# Side-chain changes in a minibinder for primosomal replication protein N

The target is primosomal replication protein N from *Candidatus* Erwinia haradaeae.

Target sequence: MKANWSILSGVVHREPRRIVSPSGIVHCQFLLEHHSENIEAGCNRRVWCWMPVVMSVPVPQEMPEFIIVGARLRVYGFLCCHKGRNGLHRIVLHAKNIELIESGDINGTLFPSS

Starting binder: MKASRDDLEWYELELYLFLEEIKDRAKKDPAWAEIDEEAWAVVDKIGGQLDRPELSEDADEIFRGAERVVRKVAEVQAAQ

Folding the sequences together gives this model.
């Protein structure tokens, strides 16, 4: 089996976009804002990135309700480059599983403890 | 309305996913083949915009083109 497995944690940066595809699959797109530090060749590397994520759920499975602005998530999935006929444009993390770390803001409601 | 880079990125991924889902239908059904061609044309134009340091004046029309493709998808789906 070829390896393509990624784990990324972060905060949902902007309002997710949800749409139903021609095949009846619900796609939820969001931007995951990640901050971390790593030791790279003996140097401290500050990492800051906004990763496009899509979670795709066929009916009748349910899309997690906790994917909202401000939610802190851990996303497990695989990387896919989306290629136009002009070449590569960007990499997207296709989520296979998403864990909620900390609930997001719902119209000014205080975050509940998990 | 002024399209943002985020708007174009959302549609690029959305249309890519749609294209993968309809590719076999597009080989057999002229209505889906037309959508396939229109969607690829929009995806290519979005790519051109996103490669720029700033969006051009064409960005709003390209965004409207993406909206049209999504509407056509819904219309063809409903007719079947």
């Amino acid at each position: 089996m070829k390896a393509n497995w990624s784990i990324l944690s972060g905060v949902v940066h902007r309002e997710p976009r949800r749409i139903v595809s021609p095949s009846g699959i619900v796609h939820c797109q969001f931007l995951l804002e990640h901050h971390s530090e790593n030791i790279e060749a003996g140097c401290n590397r500050r990492v800051w990135c906004w990763m496009p994520v899509v979670m795709s759920v066929p009916v009748p499975q349910e899309m997690p309700e906790f994917i909202i602005v401000g939610a802190r998530l851990r996303v497990y999935g695989f990387l896919c480059c989306h290629k136009g006929r002009n070449g590569l444009h960007r990499i997207v993390l296709h989520a296979k599983n998403i864990e909620l770390i900390e609930s997001g803001d719902i119209n000014g409601t205080l975050f509940p403890s998990s | 309305m002024k399209a943002s880079r985020d708007d174009l990125e959302w549609y690029e991924l959305e249309l890519y996913l749609f294209l993968e889902e309809i590719k076999d239908r597009a080989k057999k059904d002229p209505a889906w083949a037309e959508i396939d061609e229109e969607a690829w044309a929009v995806v290519d134009k979005i790519g051109g915009q996103l490669d720029r340091p700033e969006l051009s004046e064409d960005a709003d029309e390209i965004f409207r083109g993406a909206e049209r493709v999504v509407r056509k998808v819904a219309e063809v789906q409903a007719a079947q």

All structures and effects described here come from a structural model, so they are plausible predictions that no measurement has verified.

## 1. E14R and L17F

The starting binder is the first template. In its first helix, Glu14 forms a salt bridge with target Arg17 and touches Ile19, while Leu17 rests against target His27. The candidate is predicted to bind far worse and has no reliable pose. Placing one arginine opposite another may cause repulsion, though the bulkier phenylalanine could also contribute.

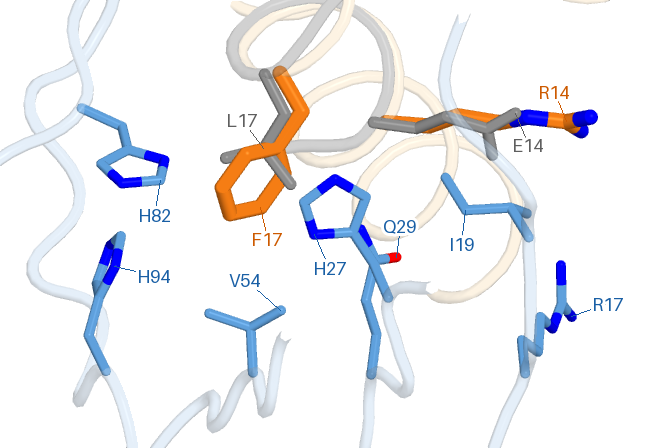
L17F and E14R near target Arg17, Ile19 and His27, with old side chains in gray, new ones in orange and target residues in blue. Dashes in these pictures mark polar contacts in a single prediction; some don't hold up in repeat predictions, and the text doesn't count them.

## 2. E12L, L13F and D51Y

Binder Glu12 pairs with target Arg90, and Leu13 lies against the target's Gln29, Val54, His82 and Val92. Asp51, in the binder's second helix, has no lasting contact. These mutations are expected to reduce affinity sharply, and the model cannot place the binder with confidence. A lost charge pair and crowding at binder position 13 are both possible causes.

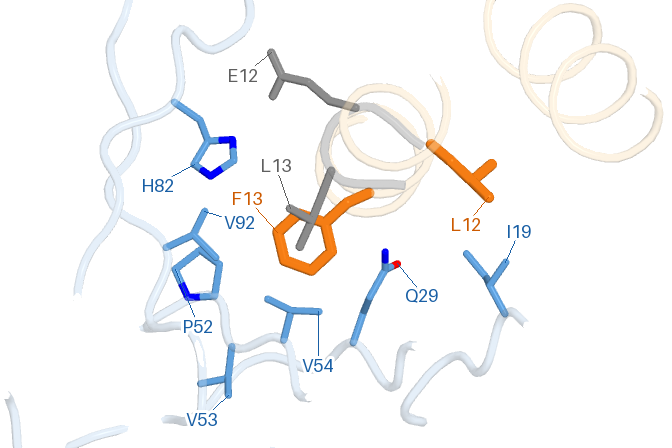
L13F and E12L near target Gln29, Val54, His82 and Val92.

## 3. E12S, Y16Q and F18L

Besides Glu12, the partner of target Arg90, this candidate replaces two binder rings: Tyr16 on target His82, and Phe18 on target Ser21 and Pro22. It scores below the template, with an uncertain pose. The new side chains probably offer less packing surface, and serine cannot form a salt bridge.

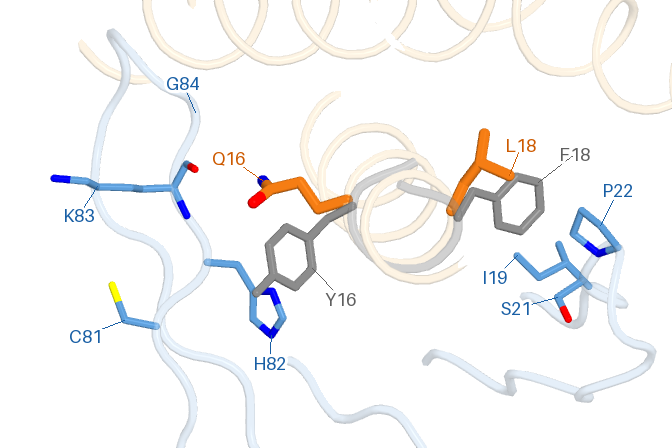
Y16Q and F18L near target Ser21, Pro22 and His82.

## 4. Y11L and W32F

Binder Tyr11 packs against target Arg17 and hydrogen-bonds to it, while Trp32 in the second helix touches target Pro22. The pair is predicted to diminish binding. Binder Leu11 only grazes the arginine, Phe32 finds no steady partner, and Ile22 and Arg25 stop packing against the proline. These losses apparently outweigh a new salt bridge from binder Glu37 to target Arg85.

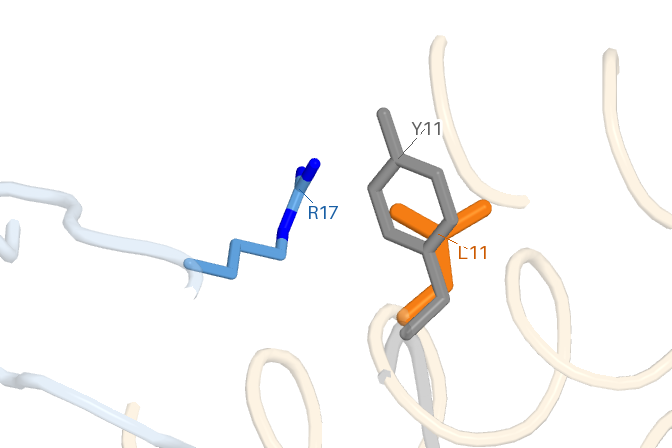
Y11L beside target Arg17.

## 5. L17K and R25F

Binder Leu17 contacts target His27, and binder Arg25 lies along the target's Pro22–Ser23 loop, hydrogen-bonding to both residues. The candidate scores far below the template and yields no dependable pose. Lysine may be unwelcome on this arginine-rich surface, and phenylalanine cannot supply the side-chain hydrogen bonds.

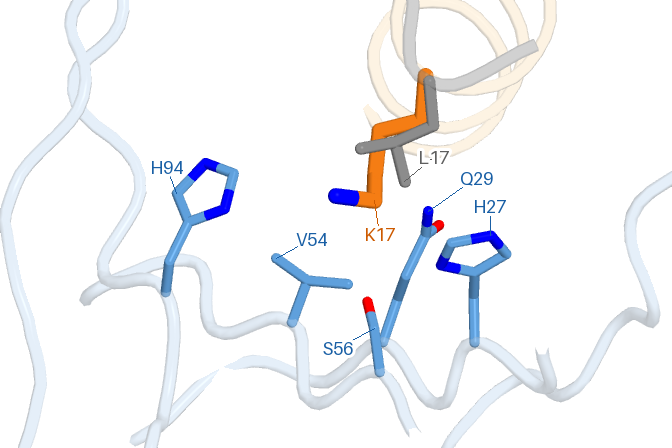
L17K near target His27, Gln29 and Val54.

## 6. E9D, W10V and E21Y

Binder Glu9 pairs with target Arg90, Trp10 covers target Arg17 and Gln29, and Glu21 hydrogen-bonds to the target's Ser21, Ser23 and His27. A reduction in affinity is expected, and the binder adopts a different pose. Its Asp9 retains the salt bridge and reaches target His82, Val10 touches target His27 and Gln29, and Tyr21 loses steady contact. Losing the Glu21 network may help explain the shift.

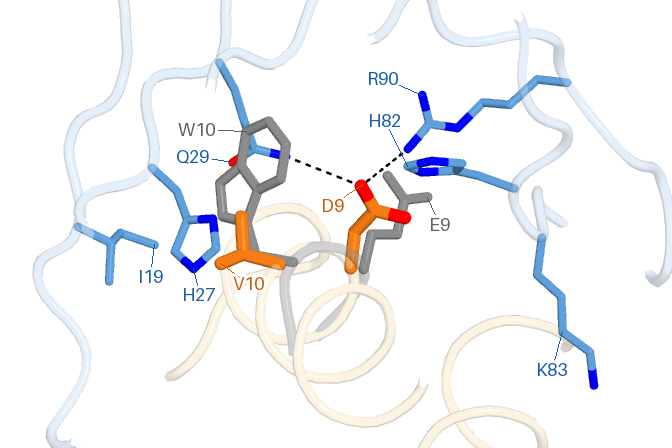
W10V and E9D near target His27, Gln29, His82 and Arg90, with the old binder laid onto the new pose.

## 7. D6L and E9K

Binder Asp6 and Glu9 form salt bridges with target Arg14 and Arg90, respectively. This candidate is predicted to bind worse. Its Leu6 still touches target Arg14, but Lys9 has no stable partner. The target's arginines seem to prefer acids along this end of the helix.

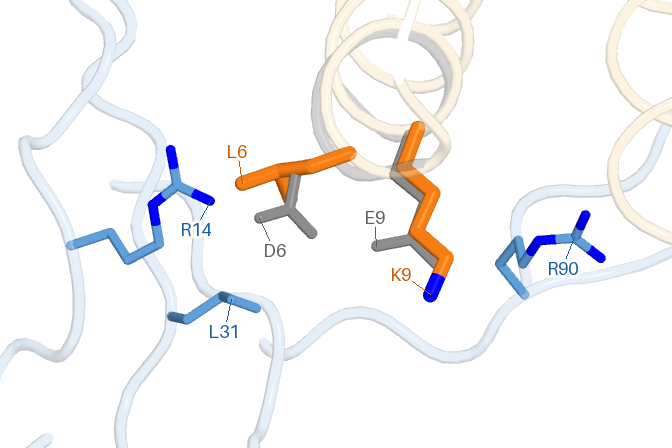
D6L and E9K near target Arg14, Leu31 and Arg90.

## 8. Y16R and I22F

Binder Tyr16 leans on target His82, and binder Ile22 on target Pro22. Replacing both is predicted to diminish binding greatly, leaving the pose unresolved. A positive charge near target Lys83 may be unfavorable, but its effect cannot be separated from that of the added ring.

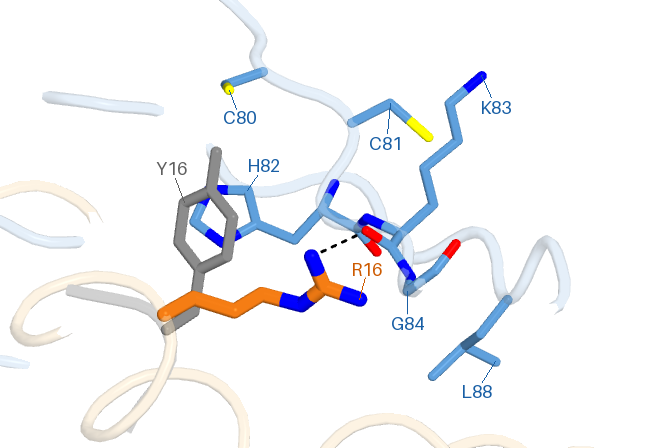
Y16R near target His82, Lys83 and Gly84.

## 9. Y16L and E21S

Binder Tyr16, against target His82, changes together with Glu21, which bonds to target Ser21, Ser23 and His27. The candidate falls far below the template in score, with no trustworthy pose. Serine is probably too short to span those three partners, and leucine lacks a flat aromatic face.

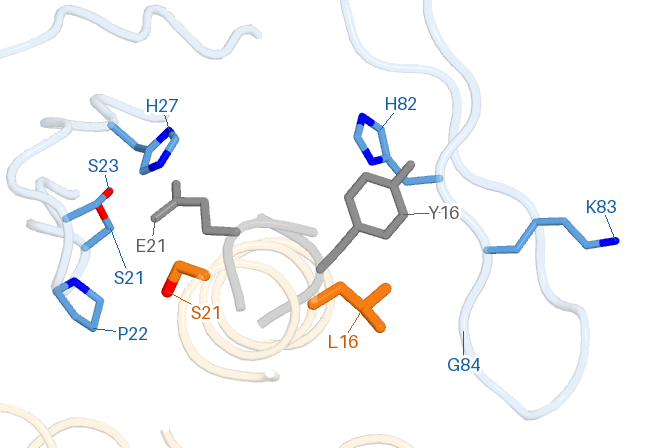
E21S and Y16L near target Ser21, Ser23, His27 and His82.

## 10. E21I and V70I

Binder Glu21 is replaced along with Val70, a third-helix residue that only brushes target Ile19. The mutations are expected to reduce affinity substantially, and the binder's placement is uncertain. Isoleucine cannot accept hydrogen bonds from the target's Ser21, Ser23 and His27, making E21I the likelier cause.

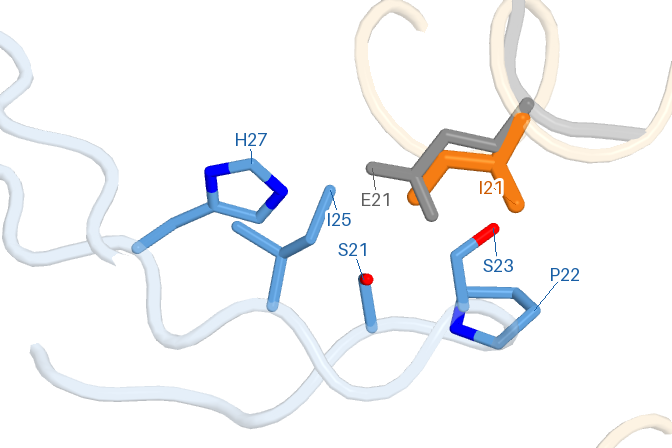
E21I near target Ser21, Ser23 and His27, with the variant laid onto the earlier design's pose.

## 11. W10D, E14Q and F18Y

Binder Trp10 touches target Arg17 and Gln29, Glu14 pairs with the same arginine, and Phe18 covers target Ser21 and Pro22. The candidate is predicted to bind better and becomes the template.

Binder Asp10 forms a salt bridge with target Arg14, as Glu9 now does too. Binder Gln14 hydrogen-bonds to target Arg17, and Tyr18 keeps its ring contacts while bonding to the backbone of target Val20. Binder Glu37 also pairs with target Arg85. The added polar contacts plausibly outweigh some lost packing at binder Leu13, though no single mutation can be credited.

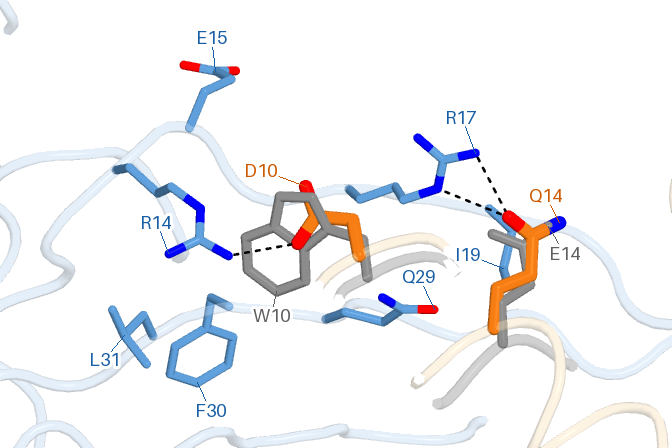
W10D and E14Q near target Arg14, Arg17, Ile19 and Gln29.

## 12. L13I and Q14L

Binder Leu13 now sits against target Gln29 and Val92, while Gln14 bonds to target Arg17 and Gln29 and touches Ile19. This candidate scores below the template. Its Ile13 has the same neighbors as the leucine, but Leu14 retains only target Ile19. The result suggests that binder position 14 benefits from a hydrogen-bond acceptor.

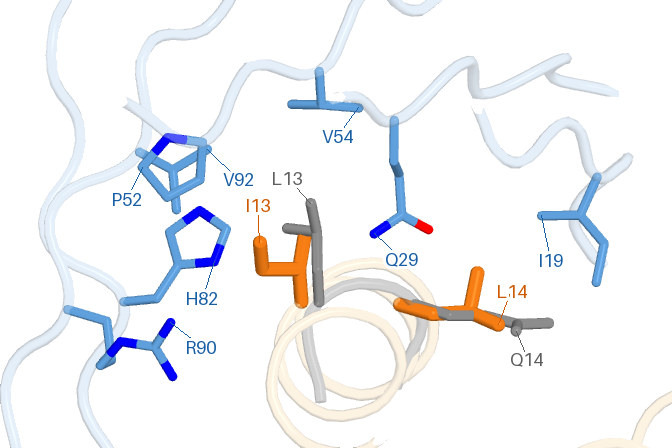
L13I and Q14L near target Ile19, Gln29 and Val92.

## 13. Y16F and E21Y

Binder Tyr16 contacts target His82, and Glu21 holds the target's Ser21, Ser23 and His27. The mutations are predicted to diminish binding. Binder Phe16 lies across target His82, Lys83 and Gly84, while Tyr21 rests on target Ser21, Ile25 and His27 without hydrogen bonds. Packing appears to be a poor substitute for the glutamate's polar network.

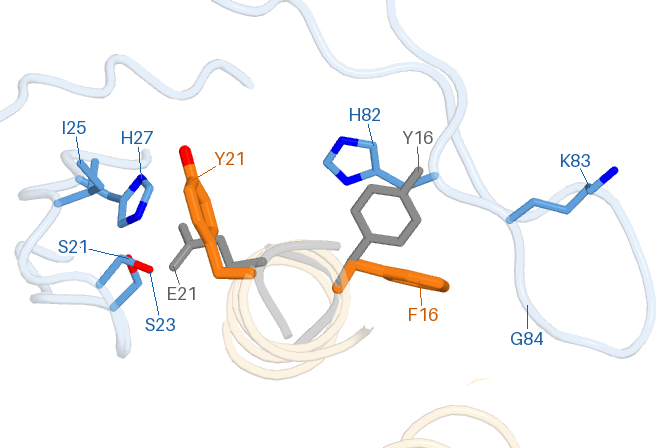
E21Y and Y16F near target Ser21, Ile25, His27 and His82.

## 14. E9D, D44E and V73L

Binder Glu9 pairs with target Arg14, Asp44 in the second helix engages target Arg85 and Asn86, and Val73 in the third touches target Pro22. Although conservative, the changes are expected to reduce affinity. Binder Asp9 switches its salt bridge to target Arg90, Glu44 keeps only target Asn86, and Leu73 stays on the proline. Both salt bridges to target Arg85 disappear, suggesting that an acid's length matters alongside its charge.

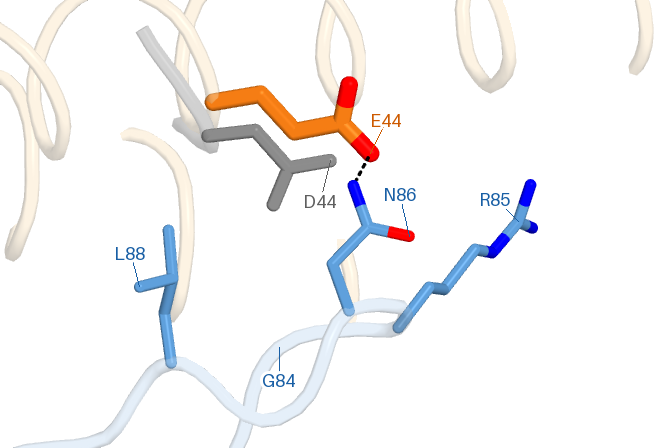
D44E near target Arg85 and Asn86.

## 15. I22M and D51E

Binder Ile22 touches target Pro22, and Asp51 now touches target Leu88. The candidate scores above the template and replaces it. Binder Met22 has no persistent contact, Glu51 remains on the target leucine, and Glu21 gains packing against target Ile25. A few other contacts are lost, so the interface offers no clear explanation.

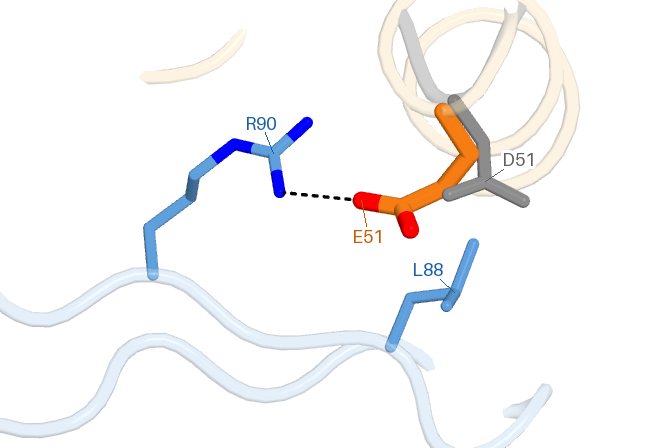
D51E near target Leu88 and Arg90.

## 16. Y16F and G48E

In this template, binder Tyr16 packs on target His82 and Lys83 and hydrogen-bonds to the backbone from His82 to Gly84. Binder Gly48 scarcely reaches target Leu88. The pair is expected to enhance affinity and is carried forward.

Binder Phe16 packs along that whole stretch, whereas Glu48 only skims target Asn86 and Leu88. Binder Trp40 and Asp44 gain contacts with target Gly84 through Asn86. The tyrosine hydroxyl seems dispensable, and replacing glycine may steady the second helix. The result also points to E21Y as the likelier liability in candidate 13.

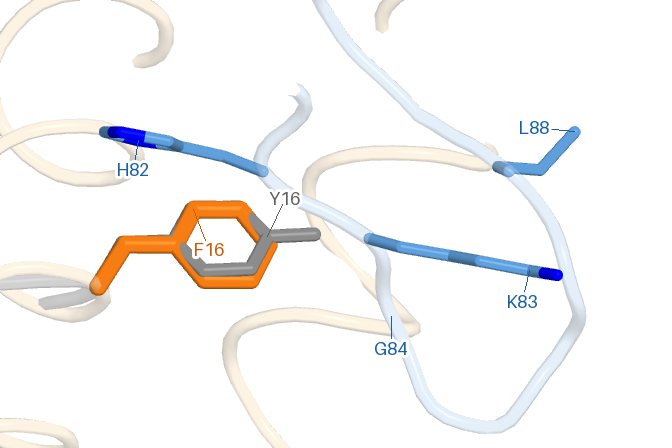
Y16F near target His82, Lys83 and Gly84.

## 17. F16D and W40Y

Binder Phe16 covers target His82 through Gly84, and Trp40 covers target Gly84 and Arg85. The candidate is predicted to bind much worse. Its Asp16 bonds to target His82 but leaves the next two residues, and Tyr40 loses steady contact. Broad ring surfaces probably suit this stretch, where glycine leaves the backbone exposed.

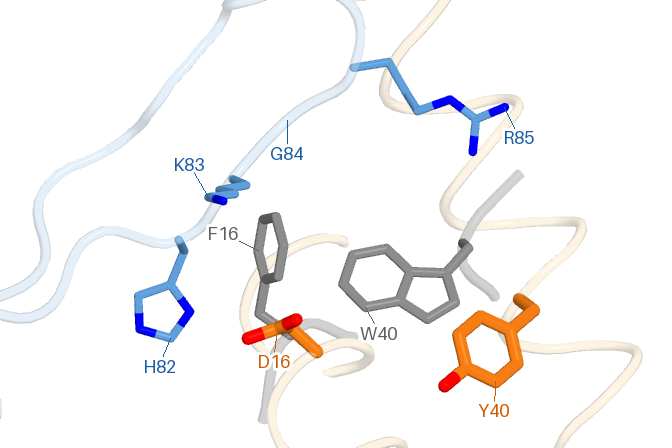
F16D and W40Y near target His82, Lys83, Gly84 and Arg85.

## 18. E9K, Y18R and E51L

Binder Glu9 pairs with target Arg14, Tyr18 lies on target Ser21 and Pro22, and Glu51 touches target Leu88. A large reduction in affinity is expected. Binder Lys9 hardly reaches target Arg90, Arg18 keeps the serine but loses the proline, and Leu51 preserves its contact. All three mutations make the binder more positive, which probably suits this basic surface poorly.

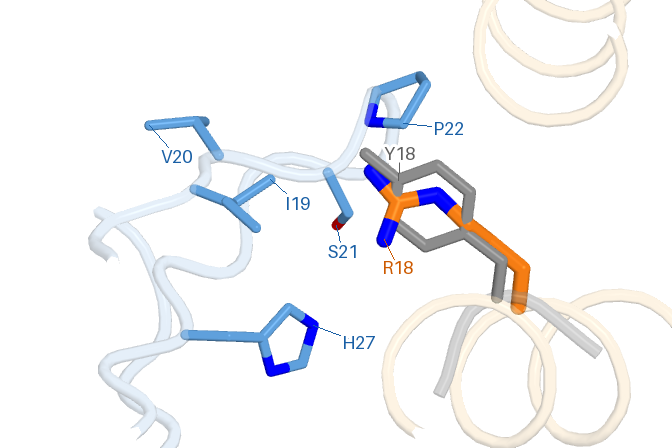
Y18R near target Ser21 and Pro22.

## 19. E9T and Q14M

Binder Glu9 forms a salt bridge with target Arg14, while Gln14 bonds to target Arg17 and Gln29 and touches Ile19. The candidate scores far below the template, and no convincing pose emerges. The likely cost is weakened polar contact with two target arginines at once.

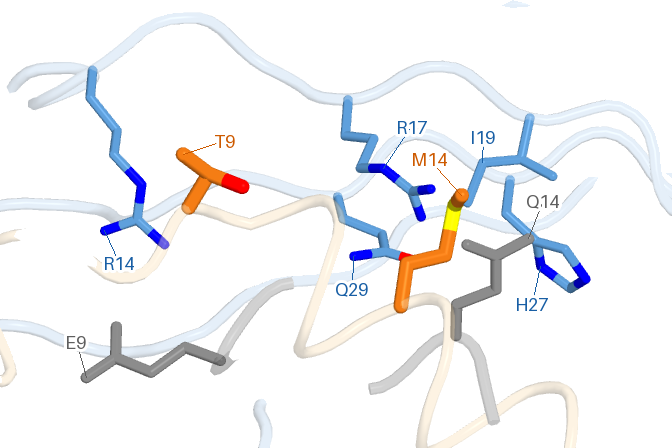
Q14M and E9T near target Arg14, Arg17, Ile19 and Gln29, with the variant laid onto the earlier design's pose.

## What the predictions favor

Candidate 16 is the best design overall, carrying W10D, E14Q, Y16F, F18Y, I22M, G48E and D51E. It is predicted to bind far better than the starting binder, with a confidently modelled interface.

Final binder: MKASRDDLEDYELQLFLYLEEMKDRAKKDPAWAEIDEEAWAVVDKIGEQLERPELSEDADEIFRGAERVVRKVAEVQAAQ

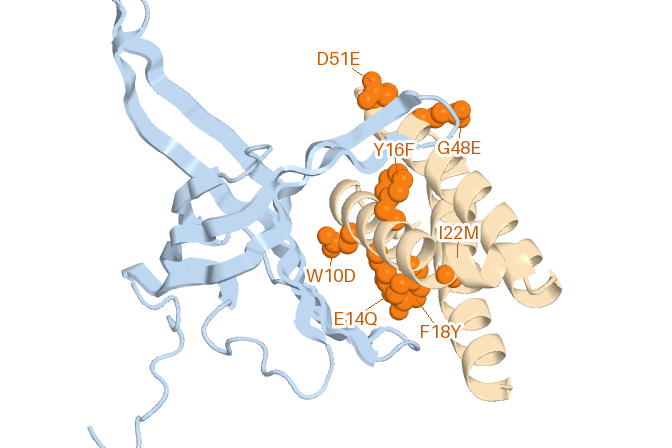
The final complex, with the target in pale blue, the binder in pale orange and side chains that differ from the start as orange spheres.

Because mutations always come in groups, preferences at individual positions are inferences. The first helix carries most of the interface, and the predictions favor acids facing the target's arginines: binder Asp6, Glu9 and Asp10 at Arg14, and Glu12 at Arg90. Binder Tyr11 and Gln14 supply hydrogen bonds to target Arg17. Binder Glu21 suits the polar cluster of target Ser21, Ser23 and His27, and every candidate replacing it scores lower.

Between these polar anchors, the model favors leucines at binder positions 13 and 17 and aromatic rings at 16 and 18, which cover target His82–Gly84 and Ser21–Pro22, respectively. In the second helix, Glu37, Trp40 and Asp44 hold the target around Arg85, and Glu51 meets target Leu88. The third helix's Val73 and Gln77 rest on target Pro22.

The changes to avoid are added positive charge at the interface, nonpolar residues at binder positions 14 and 21, loss of the rings at 11, 16 and 18, a smaller ring at 40, and altered acid length at 9 and 44.